Substitutions in a nanobody against a DUF4489 domain-containing protein

The nanobody covered a patch of β-strands and adjoining loops on a DUF4489 domain-containing protein from Bacillota, a surface mixing hydrophobic side chains with threonines and serines. All structures and outcomes were computed, with each effect inferred by comparing predicted interfaces, and none was measured.

Target: MNSLSKTHSKDDCEPSRKFHKECDVLLKCGNLGSATIPSYSTTPVTVTSLTVNTSRFQNPCTKLEFTSNIAVTAGATAGFTLSFQIFKICTNQLVAVPVGPSFNFNQPTGAAGTDAFTFFVCDCDSCFNDCCTYTVVVTPTGGAGSGSGIVTNATLAAIVVDNTSQCGC

Starting nanobody: QVQLVESGGGLVQAGGSLRLSCAASRSGFFILQMGWYRQAPGKQRELVADIGLFGNVNYADSVKGRFTIARDNAKNTAYLQMNSLKPEDTAVYYCNAFYLLLPIEELWGQGTQVTVSS

Modelled complex:
């Protein structure tokens, strides 16, 4: 049955009733990823990625959720600090662009341990690109004397809905 | 196909200054991190400075307070301002960058000579 319209036609084969607009939803979950971060490293590395096709949506709004465990190895004297940033690369584009802010993990002592680390971003105001790969890049930011660790069980998930607010392109 | 092009090396007297530049040859790539390494004859290549996407900087202890790294993201260019140069700063200076093509790619310049005379 169609949505209610201004010029409501009279009774066809179906009774007049309230329609709610069907909201299309896409859920996509990525595979597990990991990244090993050696002591003293400043080198950015990819942890995981996820390709999302939003071509079915008129006005897509994507929530991206990152989950992981971060295991910090004992013996670090200067702590262990990581910065996480999601980037997007879409079909026929060569340029990765940042999506949302960066998120920091900081273990200021040399104690070993494992903590869950999660964050989300929304990608709702982008211009129309139907198929994008989202990539999580982690950069160690502690510099000299920084410890080592492993980002494990890293997963990126996407929920896509139609946003009735428009994207201005 | 992306190349790093270094400039600004040369001969300088002790106490002098030089500014090195490193430019990526193509637009259309997002550069995550840029930096400088140096290698003196008979020594291992060592980090001098790097600068990340988020403005985080890292310096070798031997250059702290004398060298400053900066980047111009619009030009995909990194700069190394080297002040109060010493003869022990004499080396070939190499530009280094990481950029995001799935996977992350590392790129090195060909090097530029810096010579500090006493």
């Amino acid at each position: 049955m169609n949505s209610l319209s201004k010029t409501h036609s009279k009774d066809d084969c179906e009774p007049s009733r309230k329609f709610h607009k069907e909201c299309d939803v896409l859920l996509k979950c990525g595979n597990l990823g990991s990244a090993t971060i050696p002591s003293y490293s400043t080198t950015p590395v990819t942890v995981t990625s996820l390709t999302v096709n939003t071509s079915r949506f008129q006005n897509p709004c994507t929530k991206l959720e990152f989950t992981s465990n971060i295991a910090v190895t004992a013996g670090a004297t200067a702590g262990f600090t990581l910065s996480f940033q999601i980037f997007k690369i879409c079909t026929n584009q060569l340029v990765a662009v940042p999506v949302g802010p960066s998120f920091n993990f900081n273990q200021p002592t040399g104690a070993a341990g494992t903590d869950a680390f999660t964050f989300f971003v929304c990608d709702c105001d982008s211009c129309f690109n139907d198929c994008c790969t989202y990539t999580v890049v982690v950069t160690p930011t502690g510099g000299a004397g920084s410890g080592s660790g492993i980002v494990t069980n890293a997963t990126l998930a996407a929920i896509v809905v139609d946003n009735t607010s428009q994207c201005g392109c | 196909q992306v190349q790093l092009v270094e400039s600004g090396g040369g001969l300088v007297q002790a106490g002098g200054s030089l500014r090195l530049s490193c430019a990526a040859s193509r637009s259309g790539f997002f550069i995550l991190q840029m930096g400088w390494y140096r290698q003196a004859p008979g020594k291992q290549r060592e980090l001098v400075a790097d600068i990340g996407l988020f403005g985080n900087v890292n310096y070798a202890d031997s250059v702290k307070g004398r060298f400053t790294i900066a980047r111009d993201n619009a030009k995909n260019t990194a700069y190394l301002q080297m002040n109060s140069l010493k003869p022990e700063d004499t080396a070939v200076y190499y530009c280094n960058a990481f950029y995001l093509l799935l996977p992350i790619e590392e790129l090195w310049g060909q090097g530029t000579q810096v010579t500090v005379s006493s």

Numbering is sequential along each chain, with no antibody scheme applied. Every substitution was in the nanobody, and each trial was made on and compared with the incumbent, the best design up to that point.

Trial 1 made L100→Y in CDR3, where leucine lay against target F87, A96 and V137. The result was a predicted loss. The variant could not be placed reliably, but tyrosine may have been too bulky or polar for this hydrophobic site.

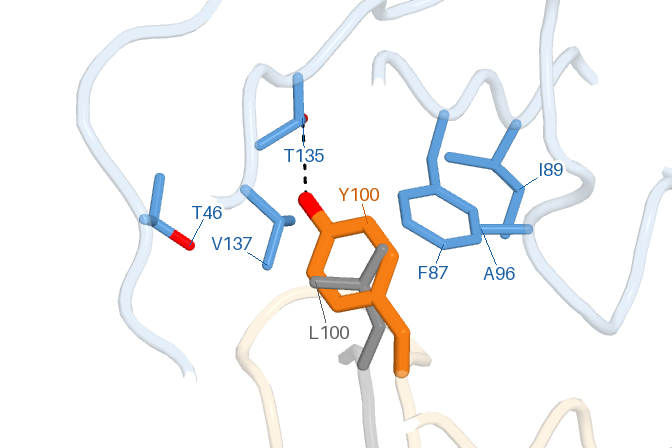
L100→Y near target F87, A96 and V137, with the old side chain gray, the new one orange and target residues blue. Throughout, dashed lines are the polar contacts of just the one model drawn; the discussion ignores those that don't recur across predictions.

Trial 2 made F29→V in CDR1, where phenylalanine only grazed target V95. This was predicted to be neutral and was not kept. Valine settled against V95, suggesting that the ring had added little.

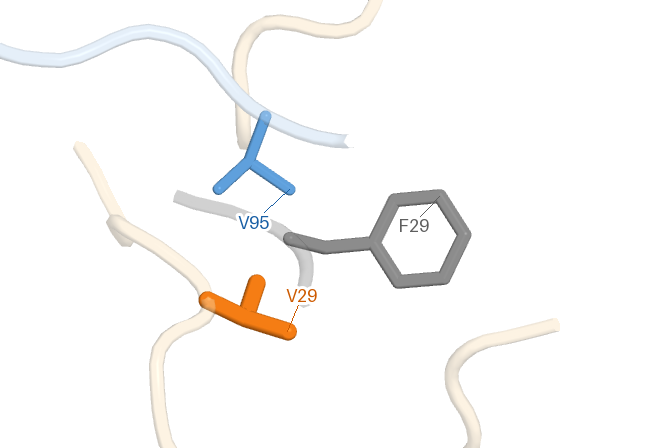
F29→V beside target V95.

Trial 3 combined N56→R + L102→R. In CDR2, N56 touched target T141, while in CDR3, L102 rested on target I89, T133 and T135. The variant was expected to be a weaker binder. Its binding mode was uncertain, and neither arginine could be singled out.

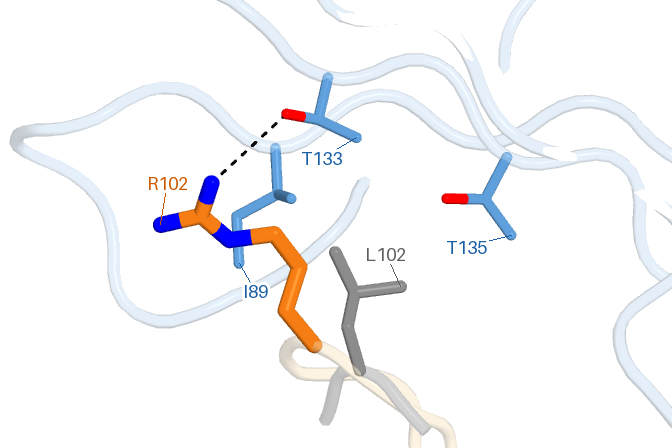
L102→R near target I89, T133 and T135.

Trial 4 paired L101→G + L102→R, replacing a leucine that brushed target L94 and its neighbor on target I89, T133 and T135. A predicted gain made this the incumbent. R102 stayed against I89 and hydrogen-bonded to the backbone of target Q93, while nanobody L100 formed a backbone hydrogen bond with target A96. Glycine's flexibility may have let CDR3 settle, although neither substitution was isolated.

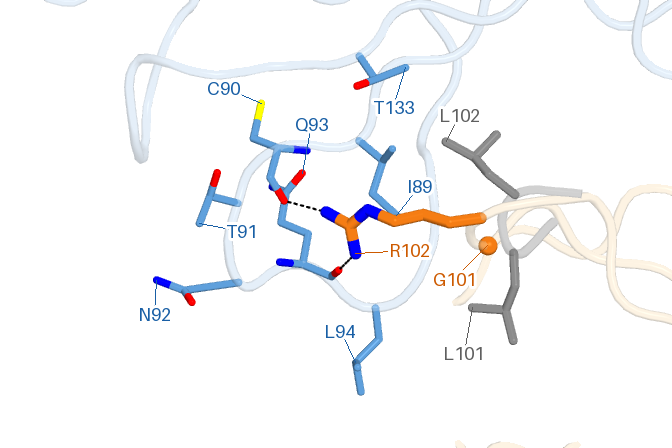
L101→G + L102→R near target I89, Q93 and L94.

Trial 5 made N58→K, at a residue that now lay against target T42. It was predicted to be beneficial and was retained. Lysine reached target Y40, contacting it and hydrogen-bonding to its backbone, while nanobody N56 bonded to the backbone of target P140. The longer reach probably outweighed the contacts that CDR3 lost at target T43 and P44.

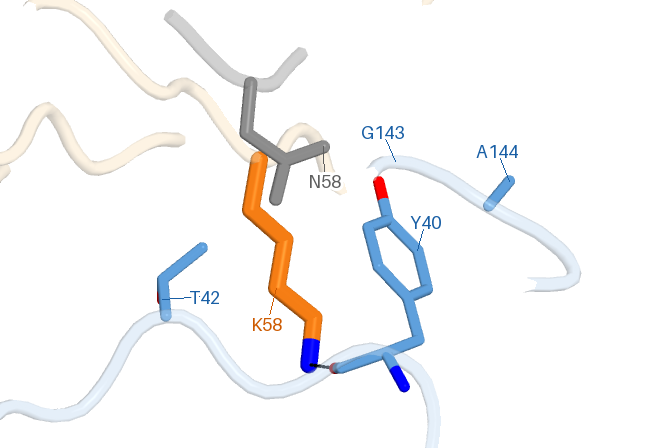
N58→K near target Y40 and T42.

Trial 6 made Q33→L in CDR1. The glutamine hydrogen-bonded to target T42 and touched target P44. The variant was expected to be a stronger binder and became the incumbent. Leucine nestled against both residues, and nanobody I104 regained P44. Nonpolar contact with the proline ring and threonine methyl group apparently served better than the hydrogen bonding it replaced.

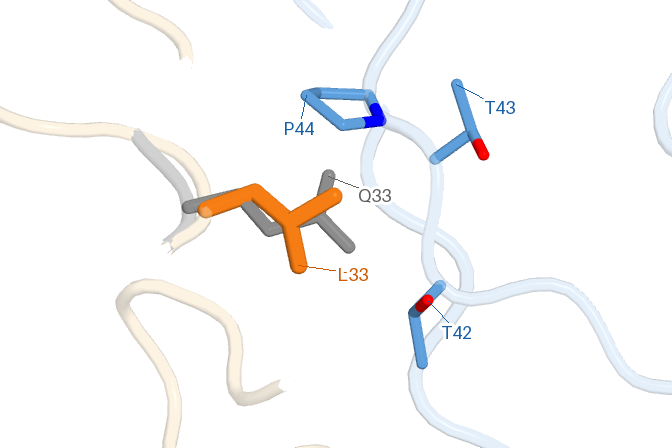
Q33→L beside target T42, T43 and P44.

Trial 7 combined F29→I + L33→F, at residues touching target V95 and target T42 and P44, respectively. A large predicted loss followed, and no dependable complex emerged. Since position 29 had tolerated valine, crowding by the ring at 33 was the likelier cause, though this was not tested alone.

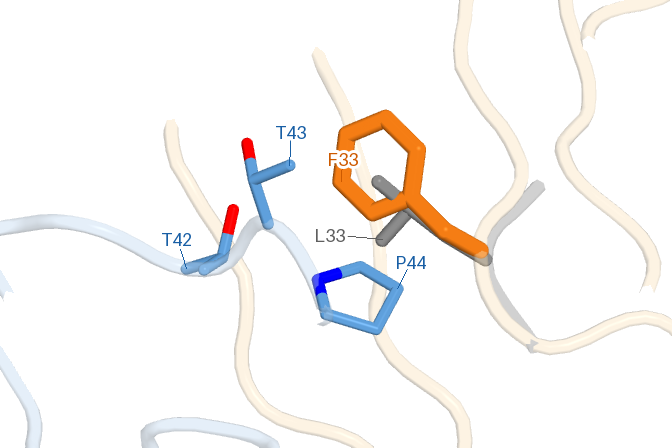
L33→F beside target T42, T43 and P44.

Trial 8 introduced F30→Y + L32→F + G101→T + I104→L. In CDR1, F30 contacted target V97 and P98, and L32 contacted target P44 and F87. In CDR3, G101 skimmed target I89 and L94, and I104 lay along target P44, V45 and T46. The set was predicted to be strongly deleterious. The model found no convincing arrangement, so added bulk or a stiffer CDR3 remained only possible explanations.

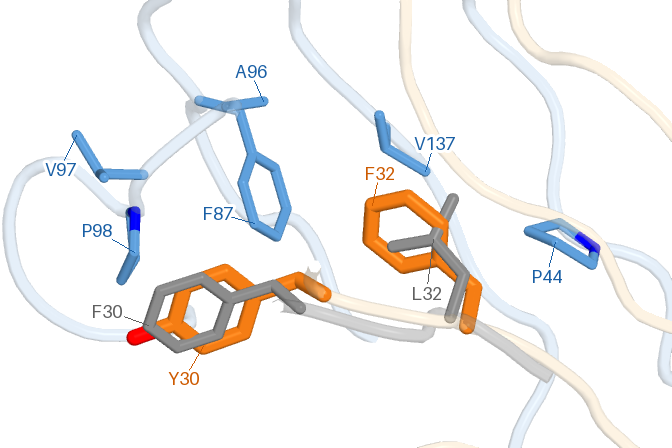
F30→Y + L32→F near target P44, F87, V97 and P98.

Trial 9 made D50→H + N56→G + Y59→L + R102→L. D50, N56 and R102 hydrogen-bonded to target T42, P140 and Q93, respectively, and the Y59 backbone bonded to target Y40. The variant was expected to be a much weaker binder. Its position on the target was unresolved, but removing several polar anchors together plausibly accounted for the loss.

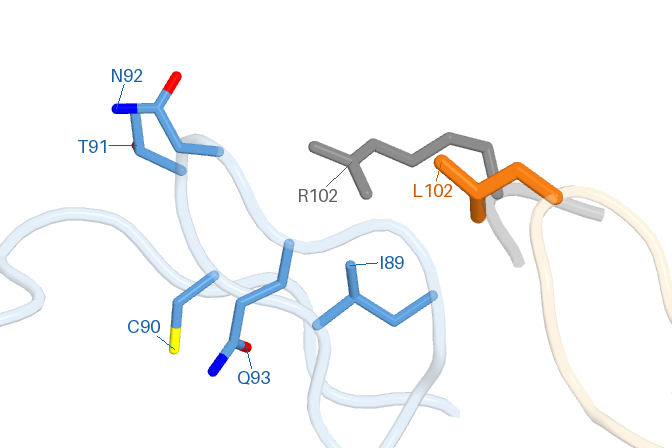
R102→L near target I89, C90 and Q93.

Trial 10 made L100→P. The leucine sat against target F87, A96 and T135, with a backbone hydrogen bond to A96. This produced a large predicted loss. Proline kept that bond and touched F87 and A96, but no longer reached T135, and nanobody R102 moved its backbone-directed bond from target Q93 to I89. The short, rigid ring probably filled the site poorly and constrained the loop.

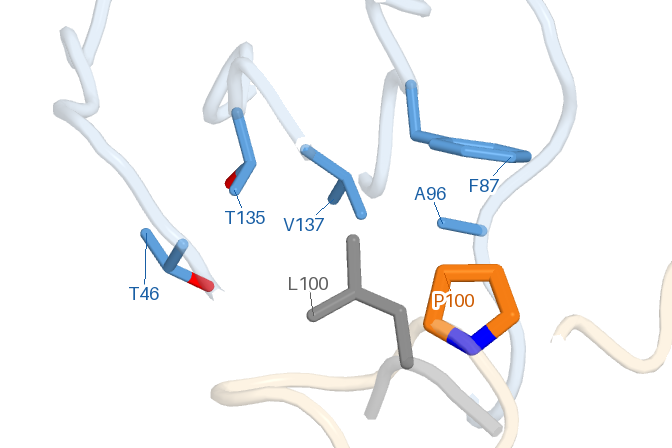
L100→P near target F87, A96 and T135.

Trial 11 combined G52→N + N56→R in CDR2. Glycine had no consistent target contact, while N56 touched target T141 and bonded to the backbone of target P140. The pair was predicted to be beneficial and was carried forward. N52 hydrogen-bonded to the backbones of target T42 and P140, and R56 to those of target S41, T141 and G142, although nanobody K58 let go of target Y40. Both new side chains are hydrogen-bond donors suited to exposed loop carbonyls. The design now held both arginines from trial 3, suggesting that their effect depended on surrounding residues.

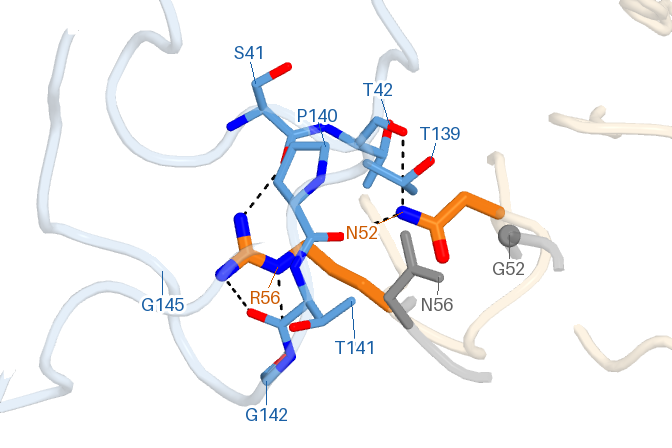
G52→N + N56→R among target S41, T42, P140, T141 and G142.

Trial 12 made P103→L, at a CDR3 residue without lasting target contact. The prediction was essentially unchanged, and the incumbent stood. Leucine also stayed clear of the target, while nanobody R102 exchanged the backbone of target Q93 for that of C90, apparently an even trade.

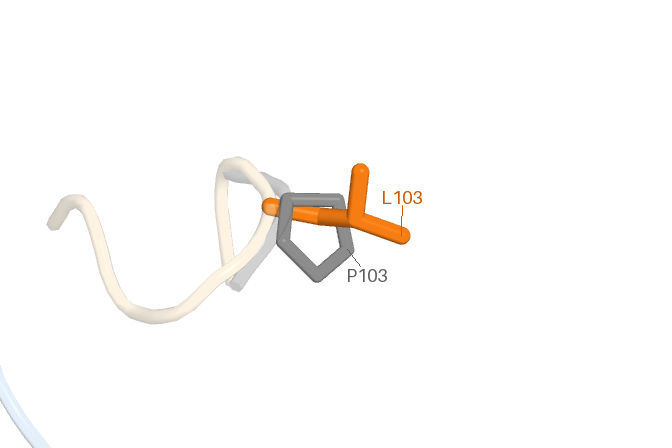
P103→L, with no target residue close enough to be drawn.

Trial 13 paired Y99→W + R102→A. Y99 rested on target V95, and R102 contacted target I89 and bonded to the Q93 backbone. The outcome was a large predicted loss. Tryptophan still met V95 and alanine still met I89, but the hydrogen bond vanished, and nanobody L32, L100 and I104 lost target F87, T135 and T46, respectively. Either the missing arginine or the larger ring could have loosened the fit.

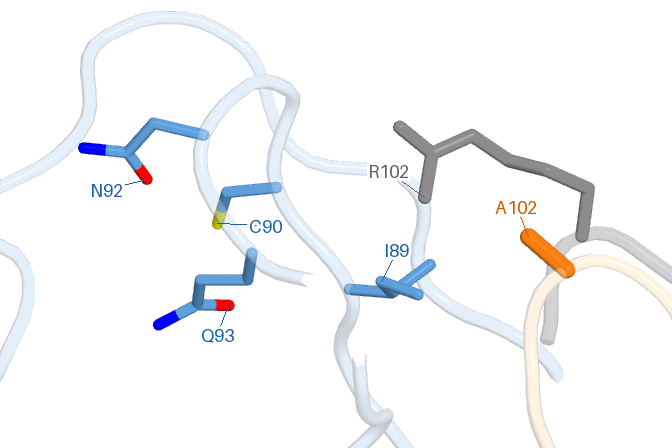
R102→A near target I89, C90 and Q93.

Trial 14 made N52→L + L100→Q. N52 touched target T139 and bonded to the backbones of target T42 and P140, while L100 lay against target F87, A96 and T135. The variant was expected to be a weaker binder. Glutamine preserved the contacts of L100, but L52 kept only T139, the nanobody shifted, and its D50 lost the bond to target T42. Both substitutions plausibly mismatched their sites, putting a nonpolar group beside backbone partners and an amide on a hydrophobic patch.

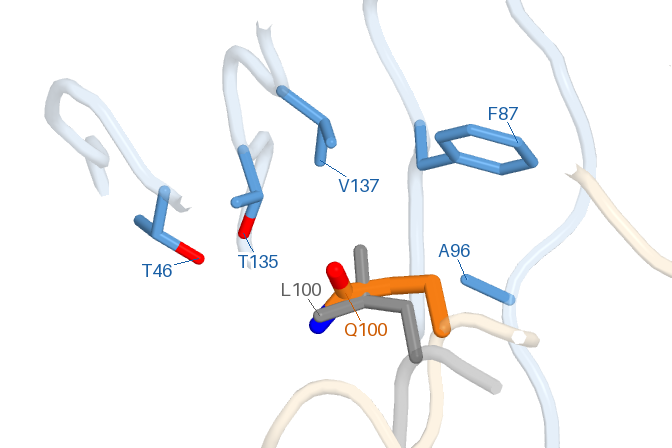
L100→Q near target F87, A96 and T135.

Trial 15 introduced F29→V + F54→Y + F98→L + P103→L. F29 touched target V95, F54 lay across target S83, S102, T139 and T141, and neither F98 nor P103 engaged the target steadily. The set gave a predicted gain and became the incumbent. Y54 kept the ring contacts and added a hydrogen bond to S83, L98 reached target P44, and nanobody R102 again switched to the target C90 backbone. Because F29→V and P103→L had each been neutral alone, the gain probably arose at 54, 98 or both.

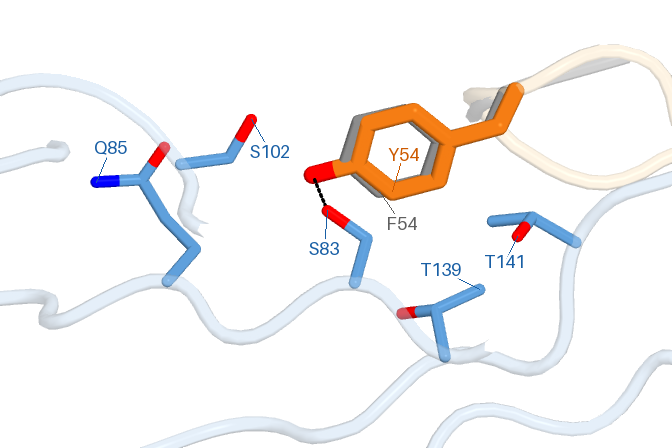
F54→Y near target S83, S102, T139 and T141.

Trial 16 combined R56→K + V57→T. R56 bonded to the backbones of target S41, T141 and G145 and lay against target T42, P140 and T141, while V57 only brushed T42. The pair was predicted to be neutral and was not adopted. Lysine retained only a contact with T141, and threonine remained marginal. The contacts did not explain this tolerance, which suggested that the arginine's bonds mattered less than they appeared to.

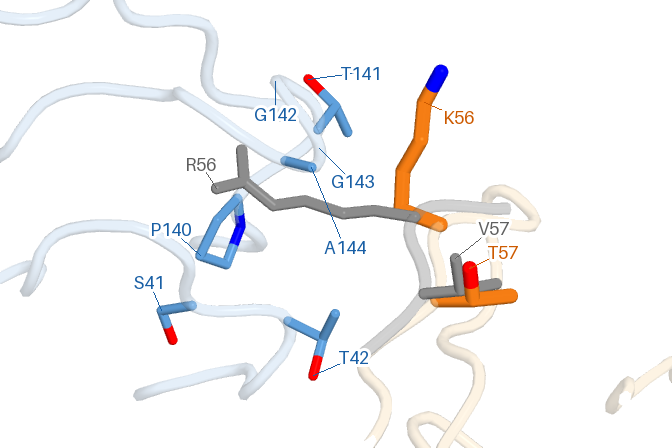
R56→K + V57→T near target S41, T42, P140 and T141.

The best design overall came from trial 15 and carried F29→V + Q33→L + G52→N + F54→Y + N56→R + N58→K + F98→L + L101→G + L102→R + P103→L. Its interface was modelled with confidence, and it was expected to be a far stronger binder than the starting nanobody.

Final nanobody: QVQLVESGGGLVQAGGSLRLSCAASRSGVFILLMGWYRQAPGKQRELVADINLYGRVKYADSVKGRFTIARDNAKNTAYLQMNSLKPEDTAVYYCNALYLGRLIEELWGQGTQVTVSS

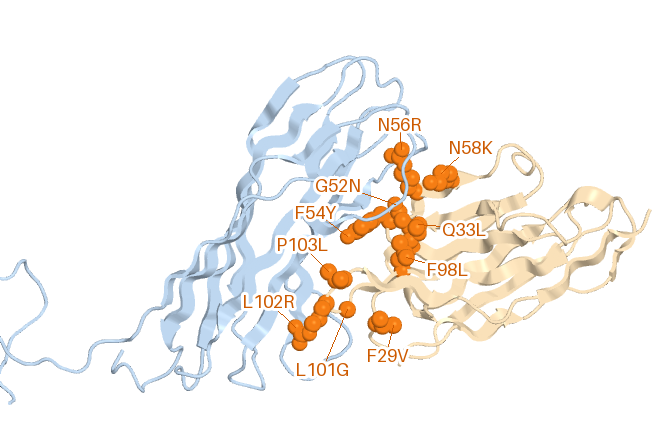
The final complex, with the target pale blue, the nanobody pale orange and side chains that differ from the start as orange spheres.

The predictions favored a hydrophobic center bordered by polar anchors. Nanobody F30, L32 and L100 covered target F87, and L33 and L98 met target P44, with I104 alongside on target V45 and T46. Medium aliphatic side chains suited this center, particularly leucine at 33 and 100. At the border, the favored CDR2 had D50 bonding to target T42, N52 to the flanking loop backbones and Y54 to target S83, with a long basic residue at 56. CDR3 fared well with arginine at 102 beside glycine at 101, while positions 29 and 103 tolerated the substitutions tried there alone. The predictions argued against tyrosine or proline at 100 and, less certainly because these changes came in combinations, against glutamine at 100, aromatic rings at 32 or 33, and loss of the polar groups at 50, 52 or 102.